# Mutating a nanobody against a Pseudomonadota DNA repair protein

The target, a DNA repair protein from Pseudomonadota or possibly one domain of it: MNTMTVDDFHATIEFDPELDMFRGEILGLNGGADFYGKNPKELRTELKRSLQTFLDVCKEKGIEPRRHIA

The starting nanobody: EVQLLESGGGLVQPGGSLRLSCAASGRASEIKIYGWFRQAPGKGREFVATILEVGDRTYYGDSVKGRFTISRDNSKNTAYLQMNSLRAEDTAVYYCAAALVYTRGVRDERSYWYWGQGTQVTVSS

Predicted complex (target, then binder):
Amino acid sequence: MNTMTVDDFHATIEFDPELDMFRGEILGLNGGADFYGKNPKELRTELKRSLQTFLDVCKEKGIEPRRHIA
Amino acid sequence: EVQLLESGGGLVQPGGSLRLSCAASGRASEIKIYGWFRQAPGKGREFVATILEVGDRTYYGDSVKGRFTISRDNSKNTAYLQMNSLRAEDTAVYYCAAALVYTRGVRDERSYWYWGQGTQVTVSS
């Protein structure tokens, strides 16, 4: 399993052959915040962007961003 | 904040065509996913189509596949739904939806945070 961590958030990474890109899924969120990148540097950048956007929307909507139960 | 406004609905005969538009404003340049859902009277909201910014990848509901085409124009912050070969069962209020991040559940209405007010499409003789 390919994974990536930024701050205390973990993401799983898998290859998307139709797009010839990698897709990440940030784990443990009360919702979804996936991202795409062609290489590890892009993936970390896009992870940070998607995470911040998700957190901003959670604040706007009054929603707890983390799923508290596994 | 994102605002979505649908247009292009109306009355059309079976076999006809309509093109719906969804104009986005506010944080519209940050939209990663546009979706179309529909709701017929007395029924739940049904997934119609979605388009992802990445690769313009599209997904369609089984009942509309081959007849409907979703597209977008980022320069106008607008998504479109071209509806061809319309049938009576396509009669519904059509809703535009949007999200600012990608998700795996594009067919799930809970993946979309912003919604338009809806535009009526009626297919009748």

The site spans target strands carrying Arg23, Glu25 and Tyr36, loops that include Glu18, Leu19 and Asn30 through Asp34, and a helical face running from Ser50 to Lys61. The binder meets it mainly with CDR2 and CDR3. Every structure and binding outcome here is computed, not measured.

Numbering is sequential along each chain and follows no antibody scheme. All mutations are in the binder, and each mutant is compared with the parent sequence, the best design up to that point.

## Arg57Tyr and Arg104Ser

Arg57 in CDR2 forms salt bridges with target Asp16 and Glu18, and Arg104 in CDR3 with target Glu14, Glu25 and Asp34. Note on this pair: predicted binding goes down.

Tyr57 hydrogen-bonds to target Glu18 and Ser104 to the backbone of target Asp34, but the salt bridges are gone. Neutral side chains probably suit these acidic patches less well, though neither mutation can be blamed alone.

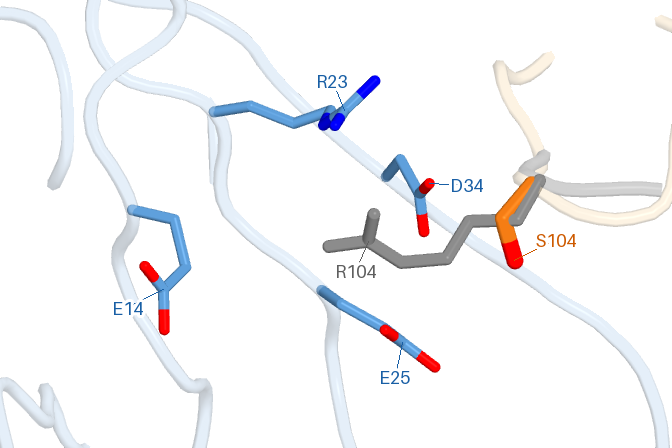
Arg104Ser near target Glu14, Arg23, Glu25 and Asp34, with the old side chain gray, the new one orange and target residues blue. Dashes in these pictures mark polar contacts in a single prediction; the text goes by what most predictions agree on, which may be fewer bonds.

## Arg27Thr and Trp113Tyr

Arg27 in CDR1 grazes target Asp56 and Glu60. Trp113 in CDR3 rests on target Val57, Lys61 and Ile63 and hydrogen-bonds to the Lys61 backbone. Scored together, the verdict is a predicted gain, and both mutations enter the parent sequence.

Thr27 has no lasting contact. Tyr113 keeps the hydrogen bond and the packing on target Val57 and Ile63, while binder Lys32 no longer sits near the like charge of target Arg49. A smaller ring or reduced repulsion may help, but the effects are not separated.

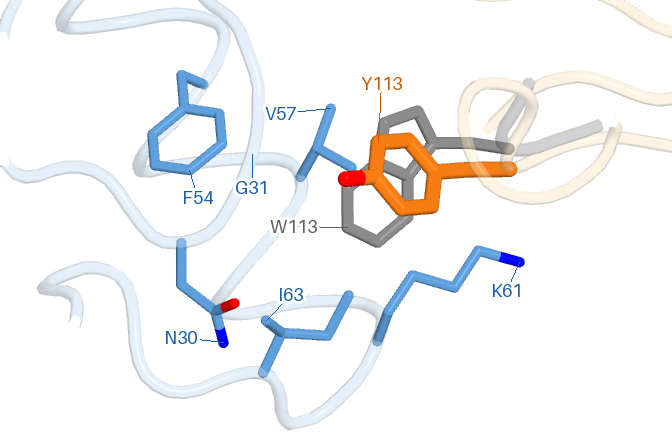
Trp113Tyr with target Val57, Lys61 and Ile63.

## Val101Ile and Tyr114Arg

In CDR3, Val101 sits against target Ala33, Ser50, Thr53 and Phe54. Tyr114 hydrogen-bonds to target Glu60 and lies along Glu60 and Lys61. Annotation for the pair: strongly affinity-reducing in the prediction.

Ile101 loses target Ser50, and Arg114 gains a salt bridge to target Glu60 but gives up the ring's packing. Binder Leu100 and Tyr113 also lose hydrophobic contacts, suggesting that the loop sits less snugly.

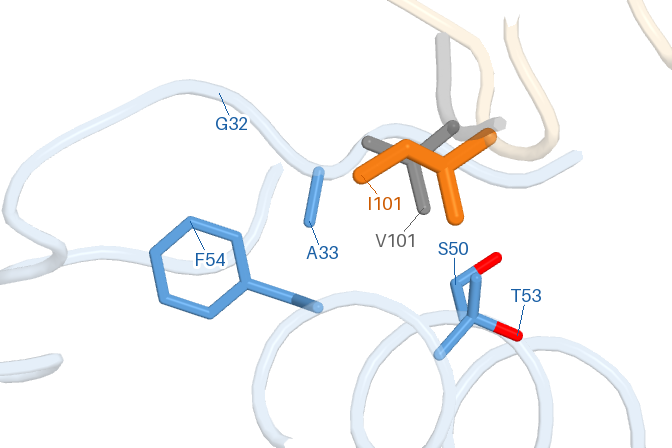
Val101Ile with target Ala33, Ser50, Thr53 and Phe54.

## Tyr114Met

This mutant replaces only the tyrosine lying on target Glu60 and Lys61. Note on Tyr114Met: predicted binding goes down sharply.

The complex has no reliable placement, so new contacts cannot be read. Methionine lacks both the flat ring and the hydroxyl, and the parent sequence probably depends on one or both.

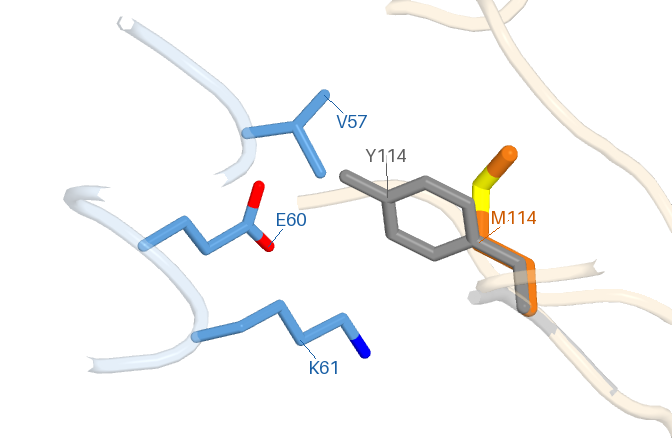
Tyr114Met with target Val57, Glu60 and Lys61.

## Val101His

Val101 fills a spot between target Ala33 and the helix residues Ser50, Thr53 and Phe54. Scored Val101His. Verdict: a predicted loss.

His101 hydrogen-bonds to the backbone of target Gly32 and still touches Ala33 and Phe54, but leaves Ser50 and Thr53. The larger, polar ring seems to fit against the helix less well than a compact aliphatic group.

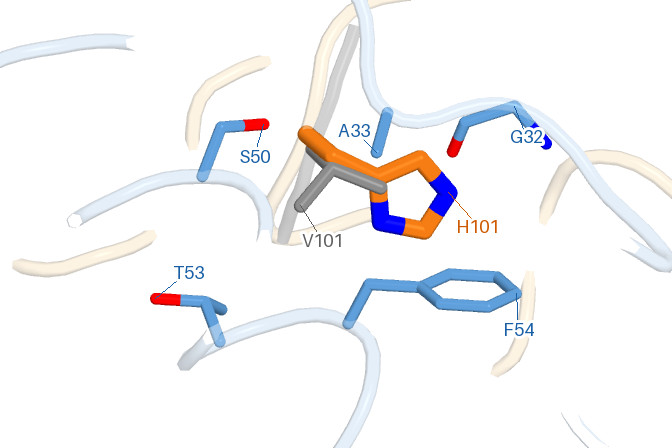
Val101His with target Gly32, Ala33, Thr53 and Phe54.

## Val54Ile

Val54 in CDR2 nestles against target Leu19 and Tyr36. Annotation for Val54Ile: affinity-neutral, as modelled.

Ile54 touches the same residues, so its extra carbon appears to be tolerated without adding anything. The parent sequence keeps valine.

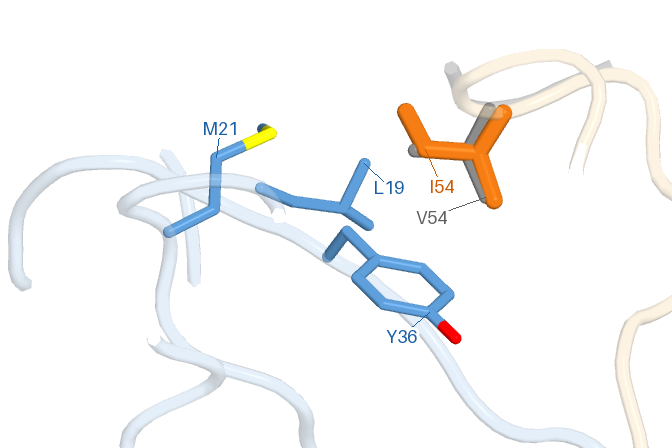
Val54Ile with target Leu19, Met21 and Tyr36.

## Val54Leu

Leucine now takes the place of the valine beside target Leu19 and Tyr36. Note on Val54Leu: expected binding falls steeply.

No dependable binding mode emerges. Leucine and isoleucine are the same size, so shape is the likely issue: valine and isoleucine branch at the beta carbon, whereas leucine branches farther out.

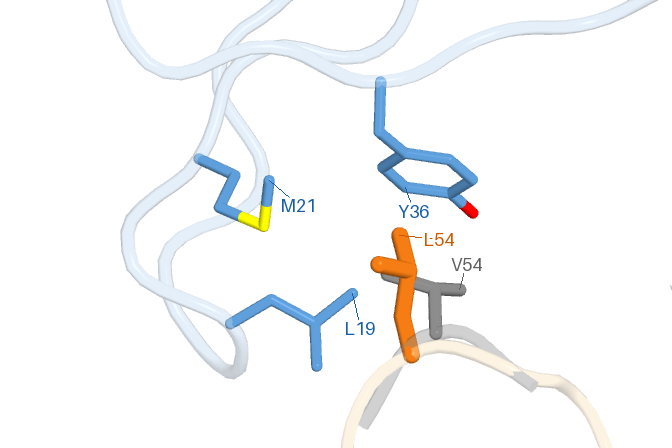
Val54Leu, laid onto the parent's pose, with target Leu19, Met21 and Tyr36.

## Leu100Ile and Tyr113Ala

Leu100 in CDR3 leans on target Thr53 and Val57, and Tyr113 covers target Val57 and Ile63. Scored as a pair, the verdict is a large predicted loss.

The binder's position becomes uncertain. Alanine removes the ring and isoleucine reshapes another contact with the same helix, so either could undermine the hydrophobic packing.

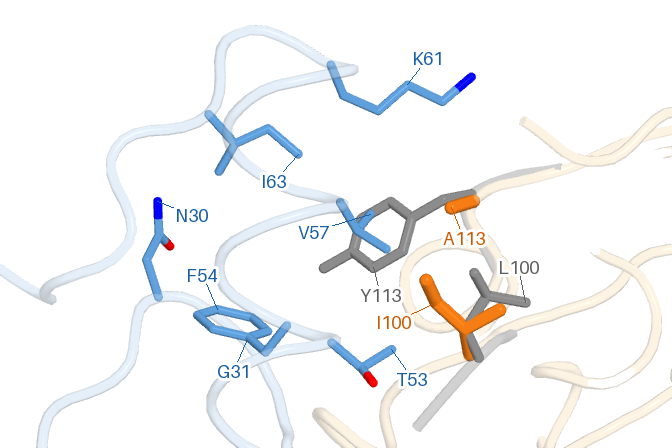
Leu100Ile and Tyr113Ala, laid onto the parent's pose, with target Thr53, Val57 and Ile63.

## Tyr102Phe and Tyr114Leu

Tyr102 in CDR3 pairs backbone to backbone with target Asp34 and rests on Asp34 and Tyr36. Tyr114 contacts target Glu60 and Lys61. Annotation for these mutations: predicted to be strongly affinity-reducing.

There is no trustworthy pose to inspect. Leu114 could suffice to explain this, given the methionine result, so the value of the Tyr102 hydroxyl remains unknown.

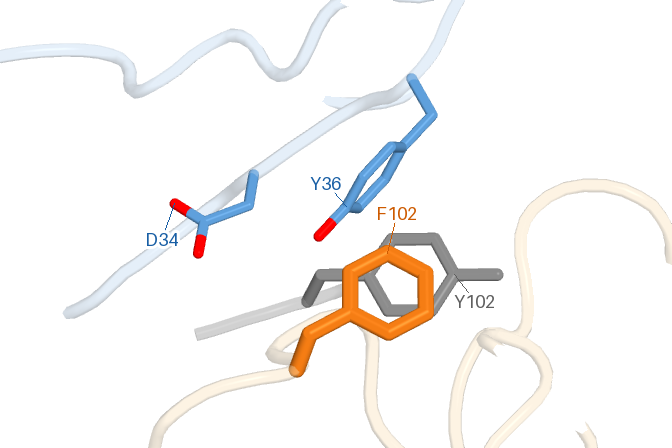
Tyr102Phe with target Asp34 and Tyr36.

## Arg57Tyr and Tyr113Leu

Arg57 pairs with target Asp16 and Glu18 and touches Leu19, while Tyr113 lies on target Val57 and Ile63. Note on this mutant: computed binding drops a long way.

The model cannot place the binder with confidence. Losing a charge on one side of the interface and a ring on the other may be too much, but their shares are unknown.

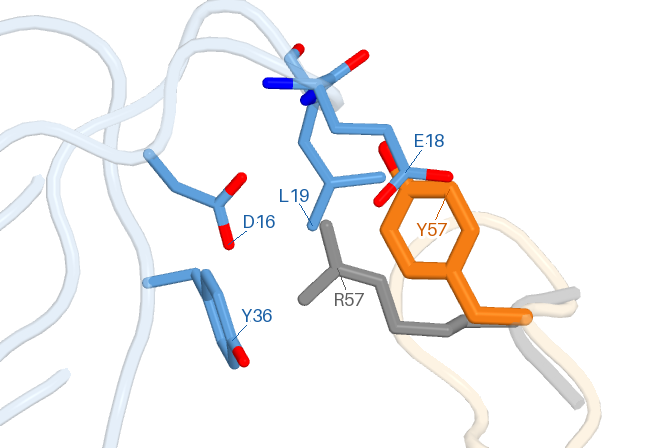
Arg57Tyr, laid onto the parent's pose, with target Asp16, Glu18 and Leu19.

## Gly55Trp and Tyr114Glu

Gly55 in CDR2 only brushes target Leu19, and Tyr114 lies across target Glu60 and Lys61. Scored together. Verdict: a heavy predicted loss.

Trp55 reaches target Leu19 and Met21. Glu114 forms a salt bridge with target Lys61 but sits near the like-charged Glu60. As with Arg114, an ion pair does not appear to replace the tyrosine, although Trp55 may also be costly.

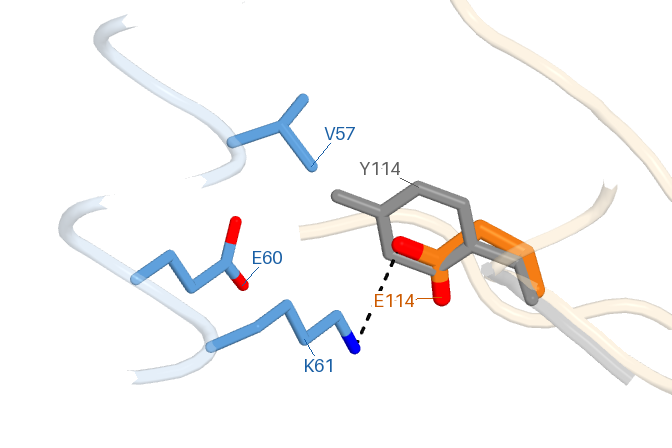
Tyr114Glu with target Val57, Glu60 and Lys61.

## Ala28Ser and Ala99Ser

Neither Ala28 in CDR1 nor Ala99 in CDR3 has a persistent contact with the target. Annotation for the pair: affinity-enhancing in the model. Both mutations join the parent sequence.

The serines also stay clear of the target, while binder Leu100 loses target Val57 and binder Val101 loses target Ser50. Contacts do not explain the gain; an effect on loop shape is possible.

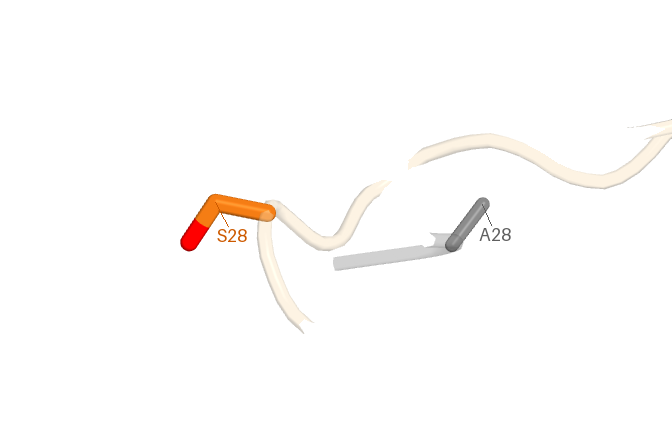
Ala28Ser, with the old binder laid onto the new pose and no target residue close enough to draw.

## Arg104Tyr

Arg104 forms salt bridges with target Glu14, Glu25 and Asp34, close to the positive target Arg23. Note on Arg104Tyr: predicted binding goes down.

Tyr104 lies against target Arg23, Glu25 and Asp34 without any ion pairing. Positive charge is probably worth more on this mostly acidic patch than ring packing, consistent with the Ser104 mutant.

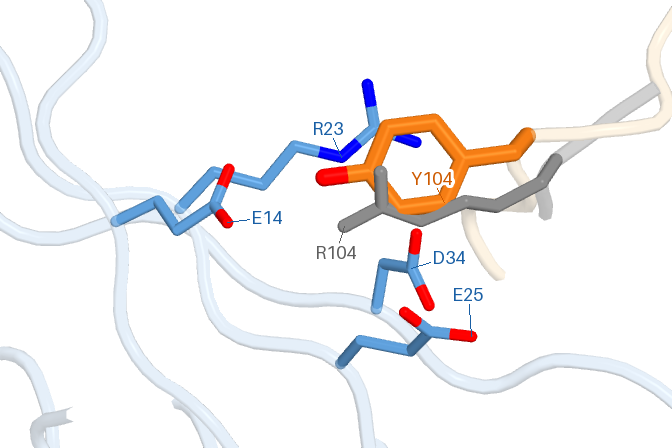
Arg104Tyr with target Glu14, Arg23, Glu25 and Asp34.

## Leu100Gln and Thr103Trp

Leu100 rests on target Thr53. Thr103 in CDR3 touches target Gly32 and makes a backbone hydrogen bond with target Arg23. Scored jointly, the verdict is a large predicted loss.

Gln100 hardly reaches the helix. Trp103 lies on target Gly31 and Gly32 and hydrogen-bonds to the Gly31 backbone, while binder Arg104 loses its salt bridge to target Asp34. Lost hydrophobic contact or displacement by the bulky ring could be responsible.

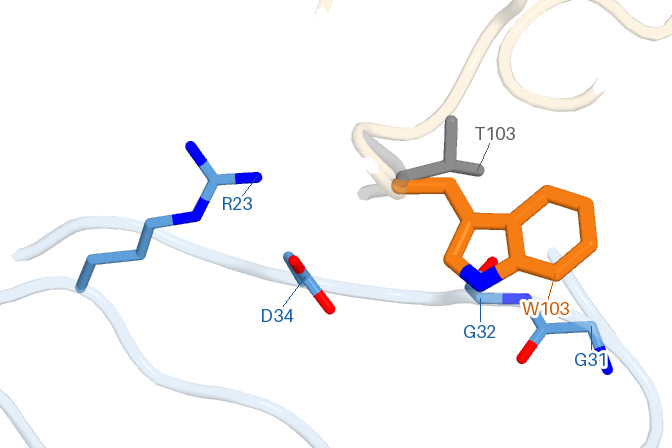
Thr103Trp with target Arg23, Gly31, Gly32 and Asp34.

## Gly105Arg

Gly105 in CDR3 makes no regular contact with the target. Annotation for Gly105Arg: predicted to be affinity-enhancing. It is carried into the parent sequence.

Arg105 sits near the like charge of target Arg67, and binder Arg104 loses its salt bridge to target Asp34, so the contacts do not account for the gain. Replacing glycine may stiffen the loop, or added positive charge may suit the acidic surface nearby.

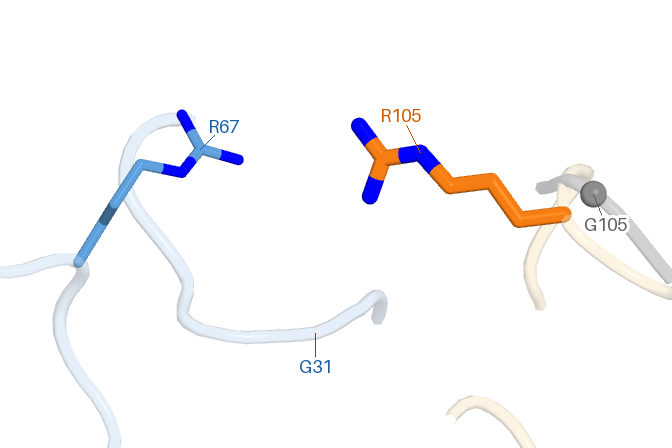
Gly105Arg with target Gly31 and Arg67.

## Val101Pro and Tyr113Asp

Val101 now touches target Thr53 and Phe54, and Tyr113 still covers target Val57 and Ile63. Note on the pair: modelled binding goes down.

Pro101 keeps the valine's contacts. Asp113 retains target Val57 and the hydrogen bond to the Lys61 backbone, but loses Ile63. A short, charged group probably suits this hydrophobic spot poorly, though proline may also strain the loop.

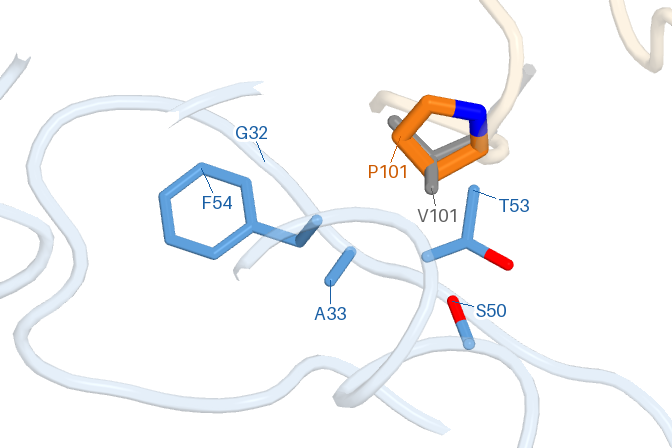
Val101Pro with target Thr53 and Phe54.

## Thr103Lys

In the current parent sequence, Thr103 only skims target Gly32 and Asp34. Scored Thr103Lys. Verdict: neutral in the prediction, so threonine stays.

Lys103 hydrogen-bonds to the backbones of target Gly31 and Gly32 and restores the backbone hydrogen bond with target Arg23. Binder Tyr102, however, loses a backbone pairing with target Ala33, and the changes may cancel.

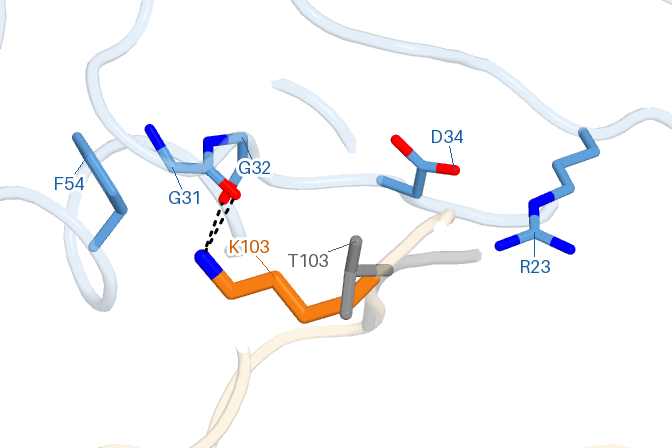
Thr103Lys with target Arg23, Gly31, Gly32 and Asp34.

## Arg105Asp and Arg110Ser

Arg105 lies near target Arg67, while Arg110, also in CDR3, has no stable contact. Annotation for this mutant: expected to be affinity-reducing.

Neither new residue engages the target, and Asp105 forms no salt bridge with target Arg67. Direct contacts explain little here; the loop's lower positive charge may matter.

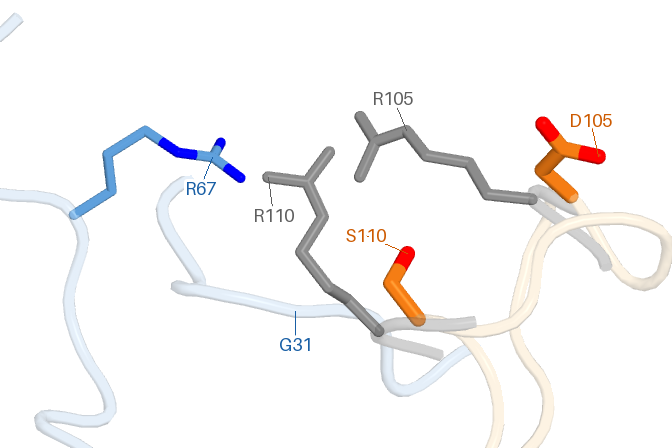
Arg105Asp and Arg110Ser with target Gly31 and Arg67.

## Gly55Arg and Arg57Glu

Gly55 sits at the edge of target Leu19, and Arg57 forms salt bridges with target Asp16 and Glu18. Note on these mutations: predicted binding goes down.

Arg55 touches target Leu19 and hydrogen-bonds to its backbone, but approaches the positive target Lys38. Glu57 faces target Glu18 with a like charge. Trading attraction for repulsion is the likely cost, though neither mutation is tested alone.

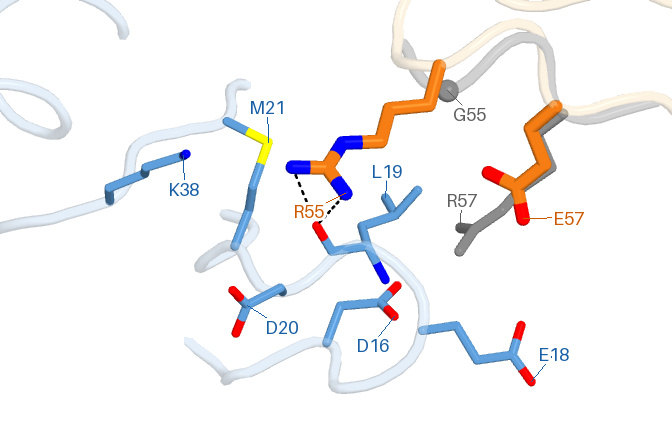
Gly55Arg and Arg57Glu with target Asp16, Glu18, Leu19 and Lys38.

## The resulting design and what this target wants

The best design overall: EVQLLESGGGLVQPGGSLRLSCAASGTSSEIKIYGWFRQAPGKGREFVATILEVGDRTYYGDSVKGRFTISRDNSKNTAYLQMNSLRAEDTAVYYCAASLVYTRRVRDERSYYYWGQGTQVTVSS

It carries Arg27Thr, Ala28Ser, Ala99Ser, Gly105Arg and Trp113Tyr. Its predicted binding is far better than that of the starting nanobody, and its interface is modelled with confidence.

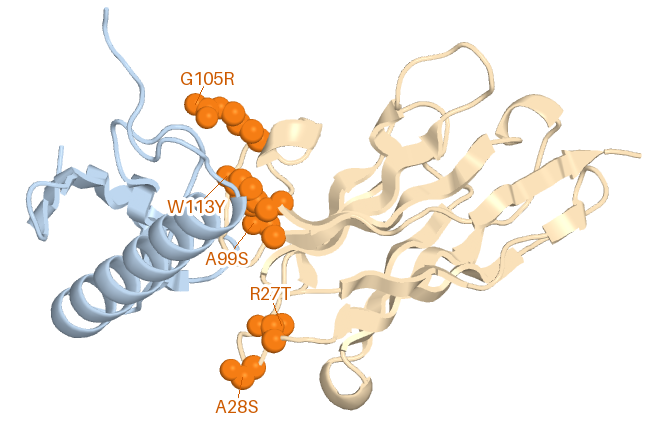
The final complex, with the target pale blue, the binder pale orange and side chains that differ from the start as orange spheres.

Along the target helix, the predictions favor aromatic and compact hydrophobic side chains. Binder Tyr114 on target Glu60 and Lys61 has the clearest support, since every mutant replacing it fares far worse. Binder Tyr113 covers target Val57 and Ile63, while binder Leu100 and Val101 rest on target Thr53, with Val101 also reaching Phe54. Binder Tyr102 pairs its backbone with target Ala33 and Asp34.

Against target Leu19 and Tyr36, they favor a beta-branched valine or isoleucine at binder position 54. On the acidic patches they favor arginine, at binder position 104 for target Glu25 and, on evidence from paired mutations, at position 57 for target Asp16 and Glu18. Arginine also beats glycine at binder position 105, for reasons the contacts leave open.

The predictions argue against leucine at binder position 54, histidine at 101, removing the ring at 114 and probably at 113, and giving up the positive charge at 57 or 104. A new hydrogen bond or salt bridge is no assurance of better predicted binding when it comes at the expense of existing packing.